The target is a VapC family toxin from a type II toxin-antitoxin system of the DPANN archaea. The site is a largely helical surface near its N-terminal end, mixing aromatic and charged side chains.

Target sequence: MAIKCLDTYVLWEYVTGNEKYKNYFEKDFIIPELTLAEFYGVLLREFNEKTALYWVEQFQSYSESCSLHIFLSAIQFKQKYSKQNISFFDAIGYMFAQEQGIPFVTGDKEFRDLPGVEFVPK

The binder is a nanobody, numbered sequentially along the chain rather than by an antibody scheme.

Starting sequence: QVKLEESGGGLVQAGGSLRLSCAASGRTDSIDQMGWFRQTPGKERELVAAIMLEEGSTHYADSVKGRFTISRDNAKSTVYLQMNSLKPEDTAVYYCAAKDPGEMRFYWGPGTQVTVSS

In silico complex, binder last:
């Protein structure tokens, strides 16, 4: 039973009630802290600070900080895929997942055909 | 750009019923879920009921389970909330909401007042 690295869209769909994404949260999962920060921003925009902090608190134990080499790898990845305009948040998540040897679960179609990606269409 | 318009609110005695409607217009193909939230003064908006537009699955807050029913009419881009066995604690402004998953965004209606008298 493999742990998976989830992107911000997967967190959003779960929190806003899409049952298709429920299974990703019934087992252990992992996210970079930067993903949690992005999610905080989405919730703050769409709801309020209380709601955003609540979910940060719920997911914090599943989050990990990234070492410098992950940041550097994400920058190299973004440059290699510069035409796709991949966000830094997604690049960090992908490089983090690759280092852990686990799937990166994303709805971003720019990742669909990359190794180690579990694509969940939006 | 999705616009939501609620109707059907009003004053009703405890034990009575009301049916709320919410019509969506604009880019309705961009939304995958609609629902109802309610808010009383001094409290946060709370989810009441939601429906997934494509498959029709529903979710209800525990406080309304068995009393409220959400439904949709796909042809009219409209959702309904049938509220039965109303209680004074159901008194609130009821807001229609629609979720745009691509933008990770909600659209909100202006709200309709429901008042349940003892």
């Amino acid at each position: 039973m493999a742990i998976k690295c989830l992107d911000t869209y997967v967190l959003w769909e779960y929190v806003t009630g899409n049952e298709k994404y429920k299974n990703y949260f019934e087992k252990d999962f992992i996210i970079p802290e930067l993903t949690l920060a992005e999610f905080y921003g989405v919730l703050l925009r769409e709801f309020n600070e209380k709601t955003a902090l609540y979910w940060v608190e719920q997911f914090q134990s599943y989050s990990e900080s990234c070492s410098l080499h992950i940041f550097l790898s994400a920058i190299q990845f973004k440059q290699k895929y510069s035409k796709q305009n991949i966000s830094f948040f997604d690049a960090i998540g992908y490089m983090f997942a690759q280092e852990q040897g686990i799937p990166f679960v994303t709805g971003d179609k720019e990742f669909r055909d990359l190794p180690g990606v579990e694509f969940v269409p939006k | 750009q999705v616009k939501l318009e609620e109707s059907g609110g009003g004053l009703v005695q405890a034990g009575g019923s009301l049916r709320l409607s919410c019509a969506a217009s604009g880019r309705t193909d961009s939304i995958d879920q609609m629902g109802w939230f309610r808010q009383t003064p001094g409290k946060e908006r709370e989810l009441v009921a939601a429906i997934m537009l494509e498959e029709g699955s529903t979710h209800y807050a525990d406080s309304v389970k068995g009393r409220f029913t959400i439904s949709r009419d796909n042809a009219k881009s409209t959702v309904y909330l049938q509220m039965n066995s109303l209680k004074p604690e159901d008194t609130a402004v009821y807001y229609c909401a629609a979720k745009d998953p691509g933008e990770m965004r909600f659209y909100w209606g202006p709200g309709t007042q429901v008042t349940v008298s003892s």

All structures and binding effects described here are computed, and none has been measured.

The first candidate carries Lys99→Gln/Pro101→Tyr in the nanobody's CDR3 and is predicted to bind more weakly than the starting design. It loses a positive charge and a rigid proline, but neither molecule settles into a reliable placement on the toxin, so no contacts explain the difference.

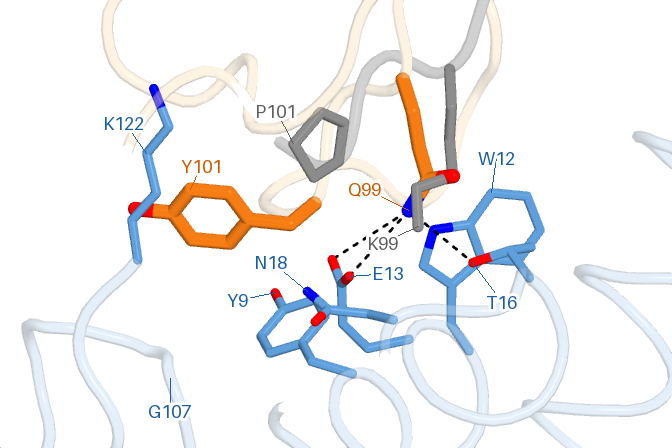
Lys99→Gln/Pro101→Tyr with target Tyr9, Trp12, Glu13 and Thr16; in close-ups, old side chains are gray, new ones orange and target residues blue. Dashes in these pictures mark polar contacts in a single prediction; a bond that most other predictions lack is treated as absent in the text.

With Arg105→Met/Phe106→Ile, further along CDR3, the modelled interaction gets weaker. A charged and an aromatic side chain both become aliphatic, and the binding mode remains too uncertain to interpret.

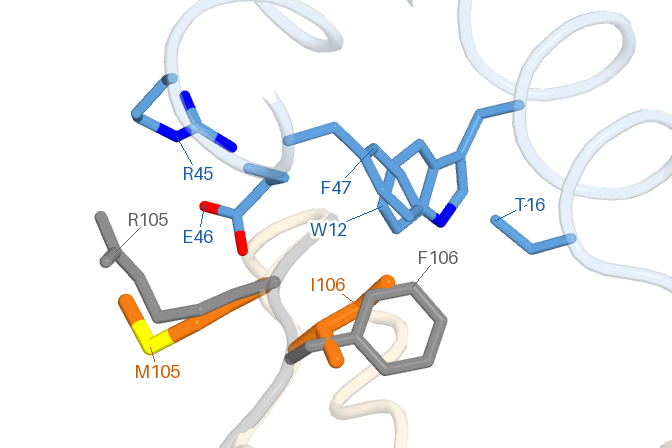
Arg105→Met/Phe106→Ile with target Trp12, Arg45, Glu46 and Phe47.

Met104→Tyr, also made on the starting design, is predicted to impair binding. A ring replaces a flexible CDR3 side chain, again without a dependable model of the complex.

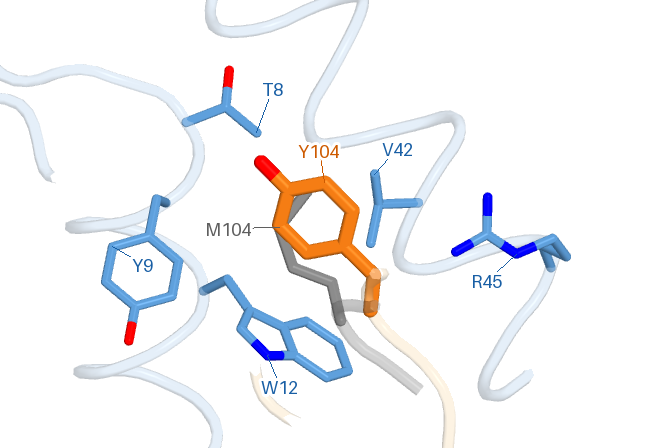
Met104→Tyr with target Thr8, Tyr9, Trp12, Val42 and Arg45.

Phe106→Leu makes the modelled interaction far stronger, and this candidate becomes the current lead. The nanobody now has a well-defined position. Leu106 rests against the toxin's Trp12 and Phe47, and its backbone hydrogen-bonds to the toxin's Glu46. Leucine probably keeps the hydrophobic character these rings need while fitting where a larger, stiffer phenylalanine cannot.

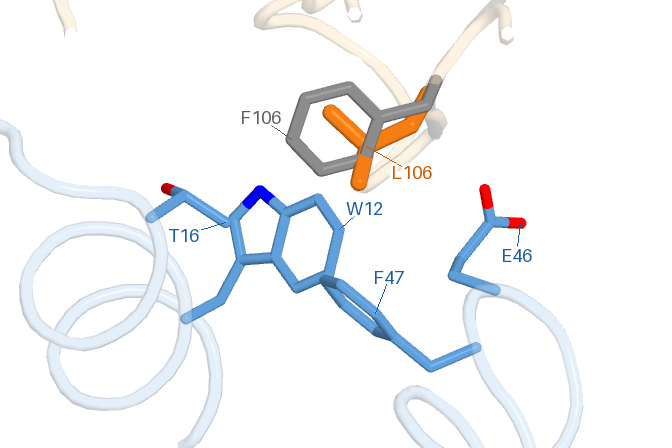
Phe106→Leu with target Trp12, Thr16, Glu46 and Phe47.

The Leu106→Val candidate is expected to be a much weaker binder than the current lead, and its placement is uncertain. Valine is shorter and branches next to the backbone, so it may fail to reach the target's Trp12 and Phe47. Simply being smaller than phenylalanine is apparently not enough.

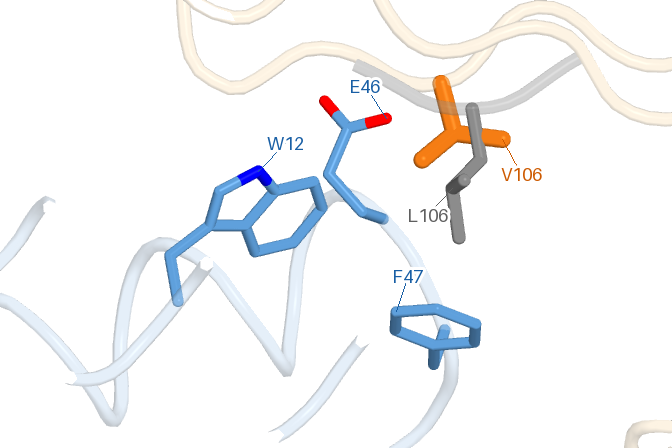
Leu106→Val with target Trp12, Glu46 and Phe47.

After Arg105→Tyr, the modelled interface deteriorates sharply and loses its defined arrangement. In the current lead, Arg105 lies against the toxin's Glu46 and forms a salt bridge with it, despite the like charge of the toxin's Arg45 nearby. A neutral, bulky ring may suit this charged patch poorly.

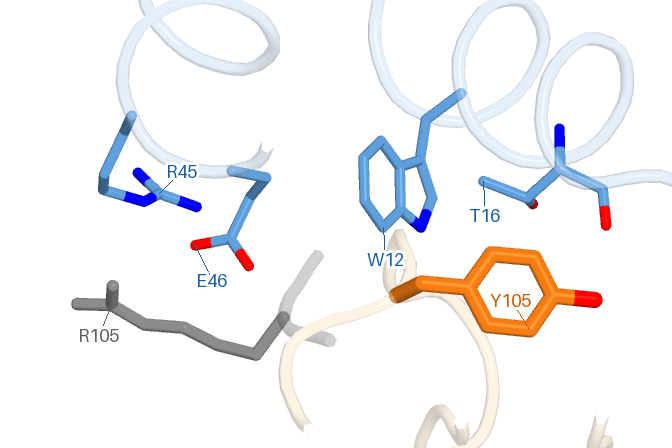
Arg105→Tyr laid onto the earlier design's pose, with target Trp12, Arg45 and Glu46.

Lys99→Arg/Met104→Tyr is predicted to bind far more weakly, with no clear binding mode. Both original residues are closely engaged. Lys99 lies along the target's Trp12 and Thr16, forms a salt bridge with Glu13 and hydrogen-bonds to Thr16. Met104 nestles among the target's Thr8, Tyr9, Trp12 and Val42, with a backbone hydrogen bond to Arg45. Arginine preserves the charge at 99, but this pair cannot tell us which substitution does the damage.

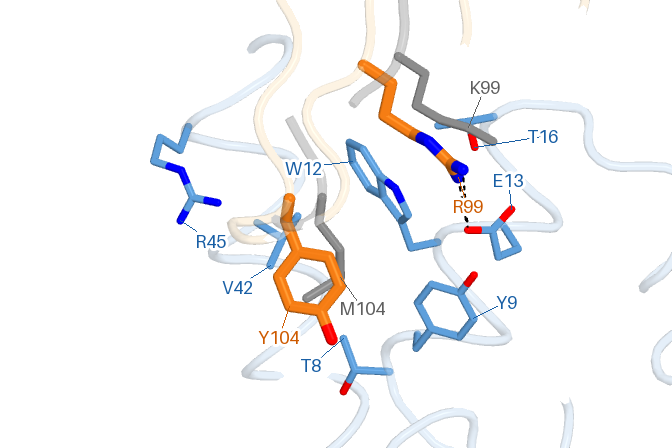
Lys99→Arg/Met104→Tyr with target Thr8, Tyr9, Trp12, Glu13, Thr16 and Val42.

Lys99→Glu on its own is predicted to impair binding severely, leaving the nanobody without a settled position. The charge reversal would put a carboxylate opposite the toxin's Glu13, presumably turning a salt bridge into repulsion.

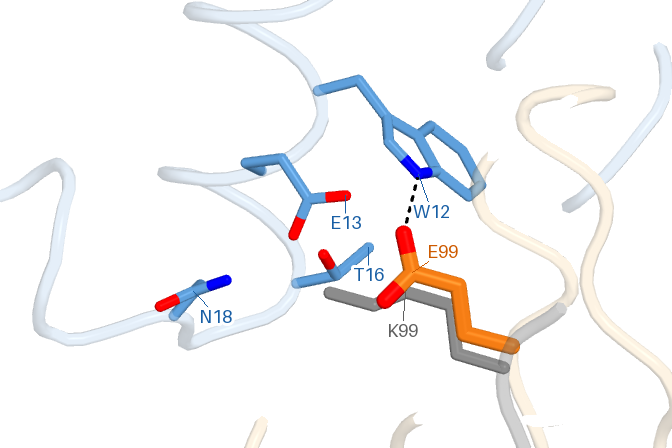
Lys99→Glu with target Trp12, Glu13, Thr16 and Asn18.

In CDR2, Thr58→Ser/His59→Lys makes the modelled interaction much weaker, although the complex stays well defined. Residue 58 only grazes the toxin's Glu19 in either form. His59 sits against the toxin's Gly17 and Glu19 and hydrogen-bonds to the latter, whereas lysine keeps only the Gly17 contact, despite a charge that ought to suit glutamate. The framework's contacts change too: its Glu44 gains a hydrogen bond to target Asn48, while its Gly42 and Trp108 lose theirs to target Lys50 and the Glu46 backbone, respectively.

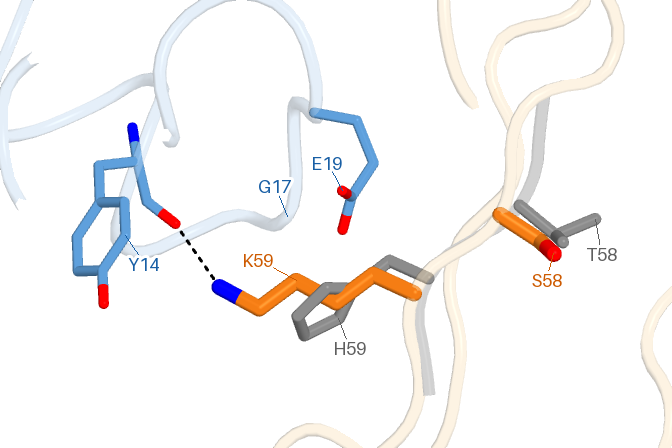
Thr58→Ser/His59→Lys with target Tyr14, Gly17 and Glu19.

Leu106→Asp is expected to give a far weaker binder, and the docking becomes unreliable. Aspartate branches like leucine, but its charge would sit against the target's Trp12 and Phe47, near Glu46, which is probably costly.

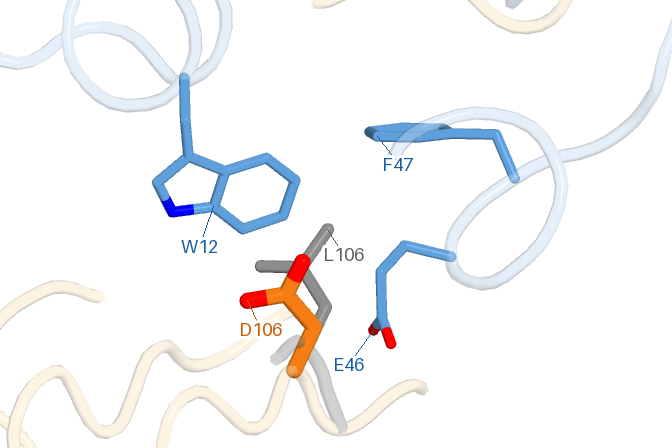
Leu106→Asp laid onto the earlier design's pose, with target Trp12, Glu46 and Phe47.

The modelled interface deteriorates greatly with Lys99→His/Leu106→Ile, and no convincing complex emerges. Histidine is a poor stand-in for the long cation that reaches target Glu13, and isoleucine presents a different shape to target Trp12 and Phe47. Either or both could be responsible.

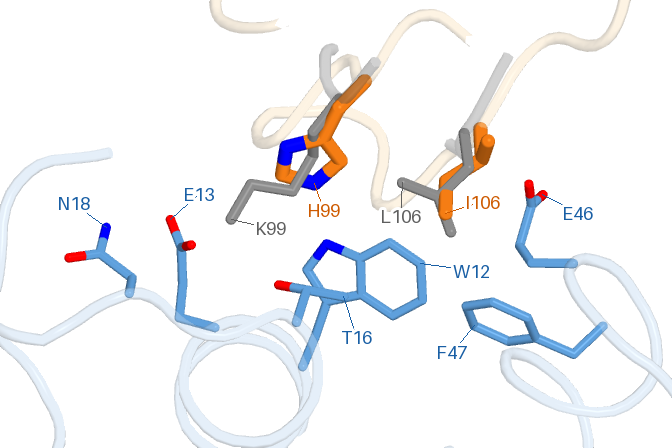
Lys99→His/Leu106→Ile with target Trp12, Glu13, Thr16 and Phe47.

Gly102→Asp, in CDR3, is predicted to improve binding and joins Leu106 in the current lead. Neither residue touches the toxin consistently. Elsewhere, an unfavorable approach between the nanobody's Asp32 and the toxin's Glu13 disappears, but so do the backbone hydrogen bonds from Pro101 to target Tyr9 and from Glu103 to target Arg45. Replacing glycine may restrain or reshape the loop, though the contacts do not clearly account for the gain.

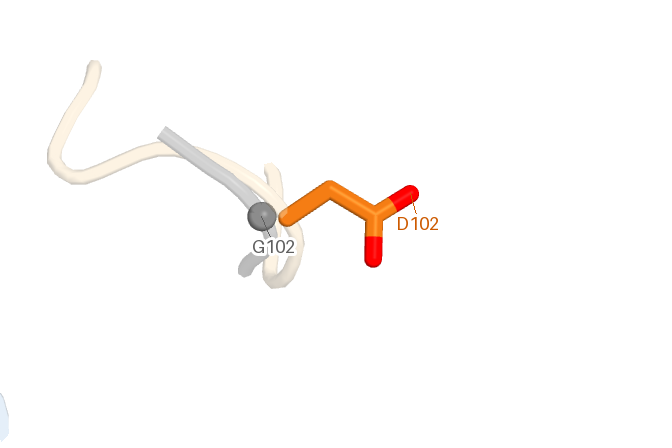
Gly102→Asp, with no target residue close enough to be drawn.

On this background, Lys99→His is predicted to bind much more weakly and can no longer be placed reliably. Histidine therefore does harm without help from Ile106. Shorter and mostly uncharged, it probably cannot reproduce the lysine's salt bridge to target Glu13 and hydrogen bond to Thr16.

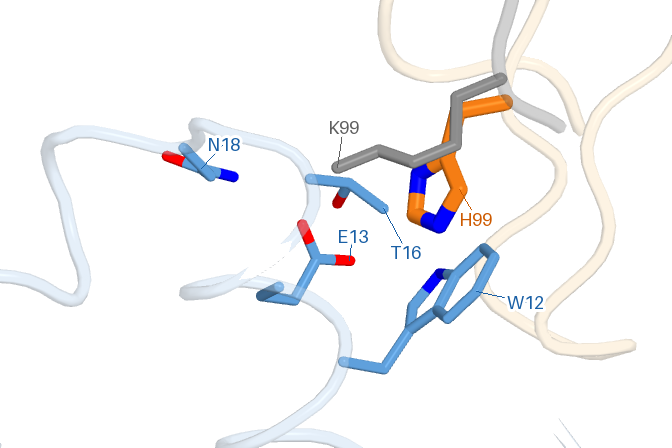
Lys99→His with target Trp12, Glu13, Thr16 and Asn18.

With Lys99→Asn/Arg105→Lys, the modelled interaction gets far weaker and the orientation is again unresolved. Asparagine removes the charge facing target Glu13, while lysine retains the one near Glu46. The other results at 99 make asparagine the likelier cause, but it is not tested alone.

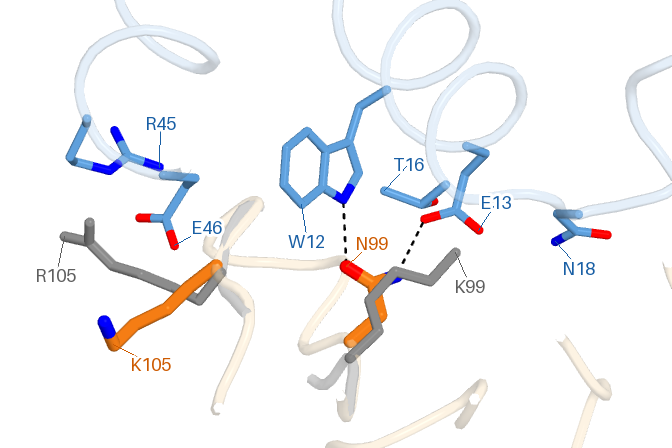
Lys99→Asn/Arg105→Lys with target Trp12, Glu13, Thr16, Arg45 and Glu46.

Thr58→Ser alone leaves predicted binding essentially unchanged and is not carried forward. Both side chains merely brush the toxin's Glu19, so the methyl group seems dispensable. This points to His59→Lys as the source of the earlier CDR2 loss, although that candidate lacked Asp102.

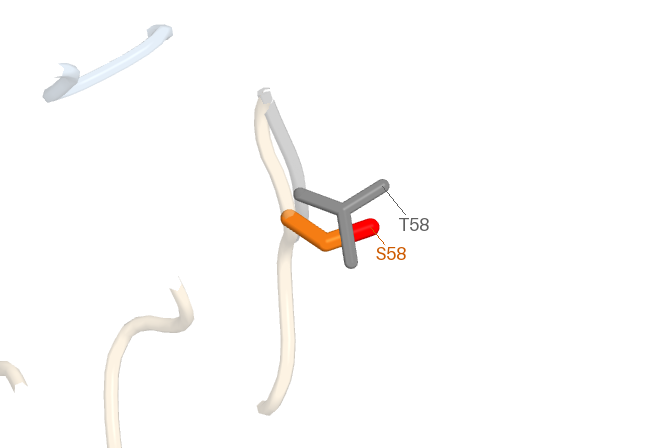
Thr58→Ser, with no target residue near enough to be shown.

Met104→Tyr/Arg105→Lys is predicted to bind more tightly and becomes the current lead. Tyr104 keeps methionine's contacts with the target's Thr8, Tyr9, Trp12 and Val42, retains the backbone hydrogen bond to Arg45, and adds a hydrogen bond to the Tyr9 backbone. Lys105 only skims target Trp12 and Glu46, giving up the salt bridge but also the close approach to Arg45's like charge. The nanobody's Met52 loses its contact with target Asn18. The gain cannot be assigned to either substitution alone. Tyr104's earlier setbacks came alongside Phe106 or Arg99, so its value probably depends on its neighbors.

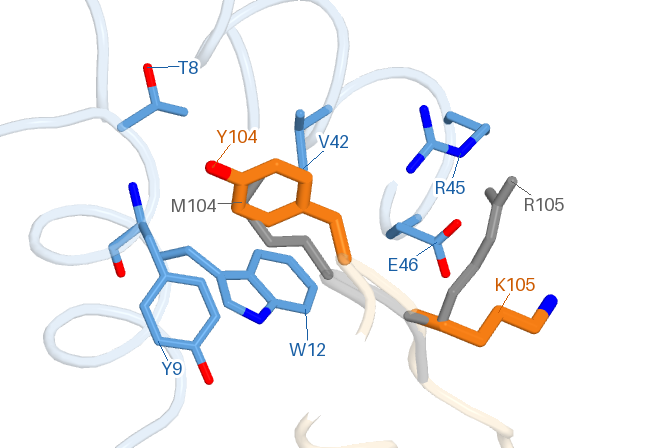
Met104→Tyr/Arg105→Lys with target Thr8, Tyr9, Trp12, Val42, Arg45 and Glu46.

The best design overall thus carries Gly102→Asp/Met104→Tyr/Arg105→Lys/Phe106→Leu. It has a well-defined modelled interface and is expected to be a far stronger binder than the starting nanobody.

Final sequence: QVKLEESGGGLVQAGGSLRLSCAASGRTDSIDQMGWFRQTPGKERELVAAIMLEEGSTHYADSVKGRFTISRDNAKSTVYLQMNSLKPEDTAVYYCAAKDPDEYKLYWGPGTQVTVSS

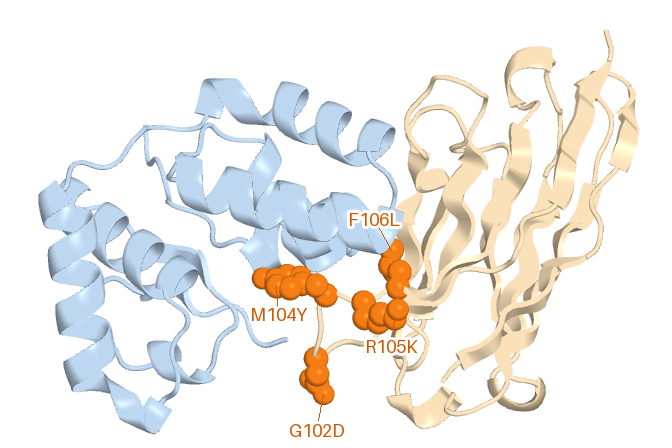
The whole final complex, with the target pale blue, the binder pale orange and side chains that differ from the start as orange spheres.

For this toxin, the predictions favor a CDR3 that gathers around the target's Trp12 with residues 99, 104 and 106. Position 106 wants leucine against Trp12 and Phe47; phenylalanine, valine and aspartate all fare much worse. Position 99 wants lysine, reaching target Glu13 and Thr16. Glutamate and histidine should be avoided there, and no candidate containing another replacement improves. Position 104 takes a large hydrophobic side chain beside target Tyr9 and Val42, with tyrosine favored when paired with Lys105. At 105, both arginine and lysine appear in leads while tyrosine is strongly disfavored, and the salt bridge to target Glu46 seems expendable. Aspartate is preferred to glycine at 102, despite making no steady contact.

Outside CDR3, the models favor keeping His59 for its hydrogen bond to target Glu19, while 58 accepts threonine or serine. The framework's Phe37, Arg45 and Trp108 also surround the toxin's Phe47, and although untested by substitution, they look worth preserving.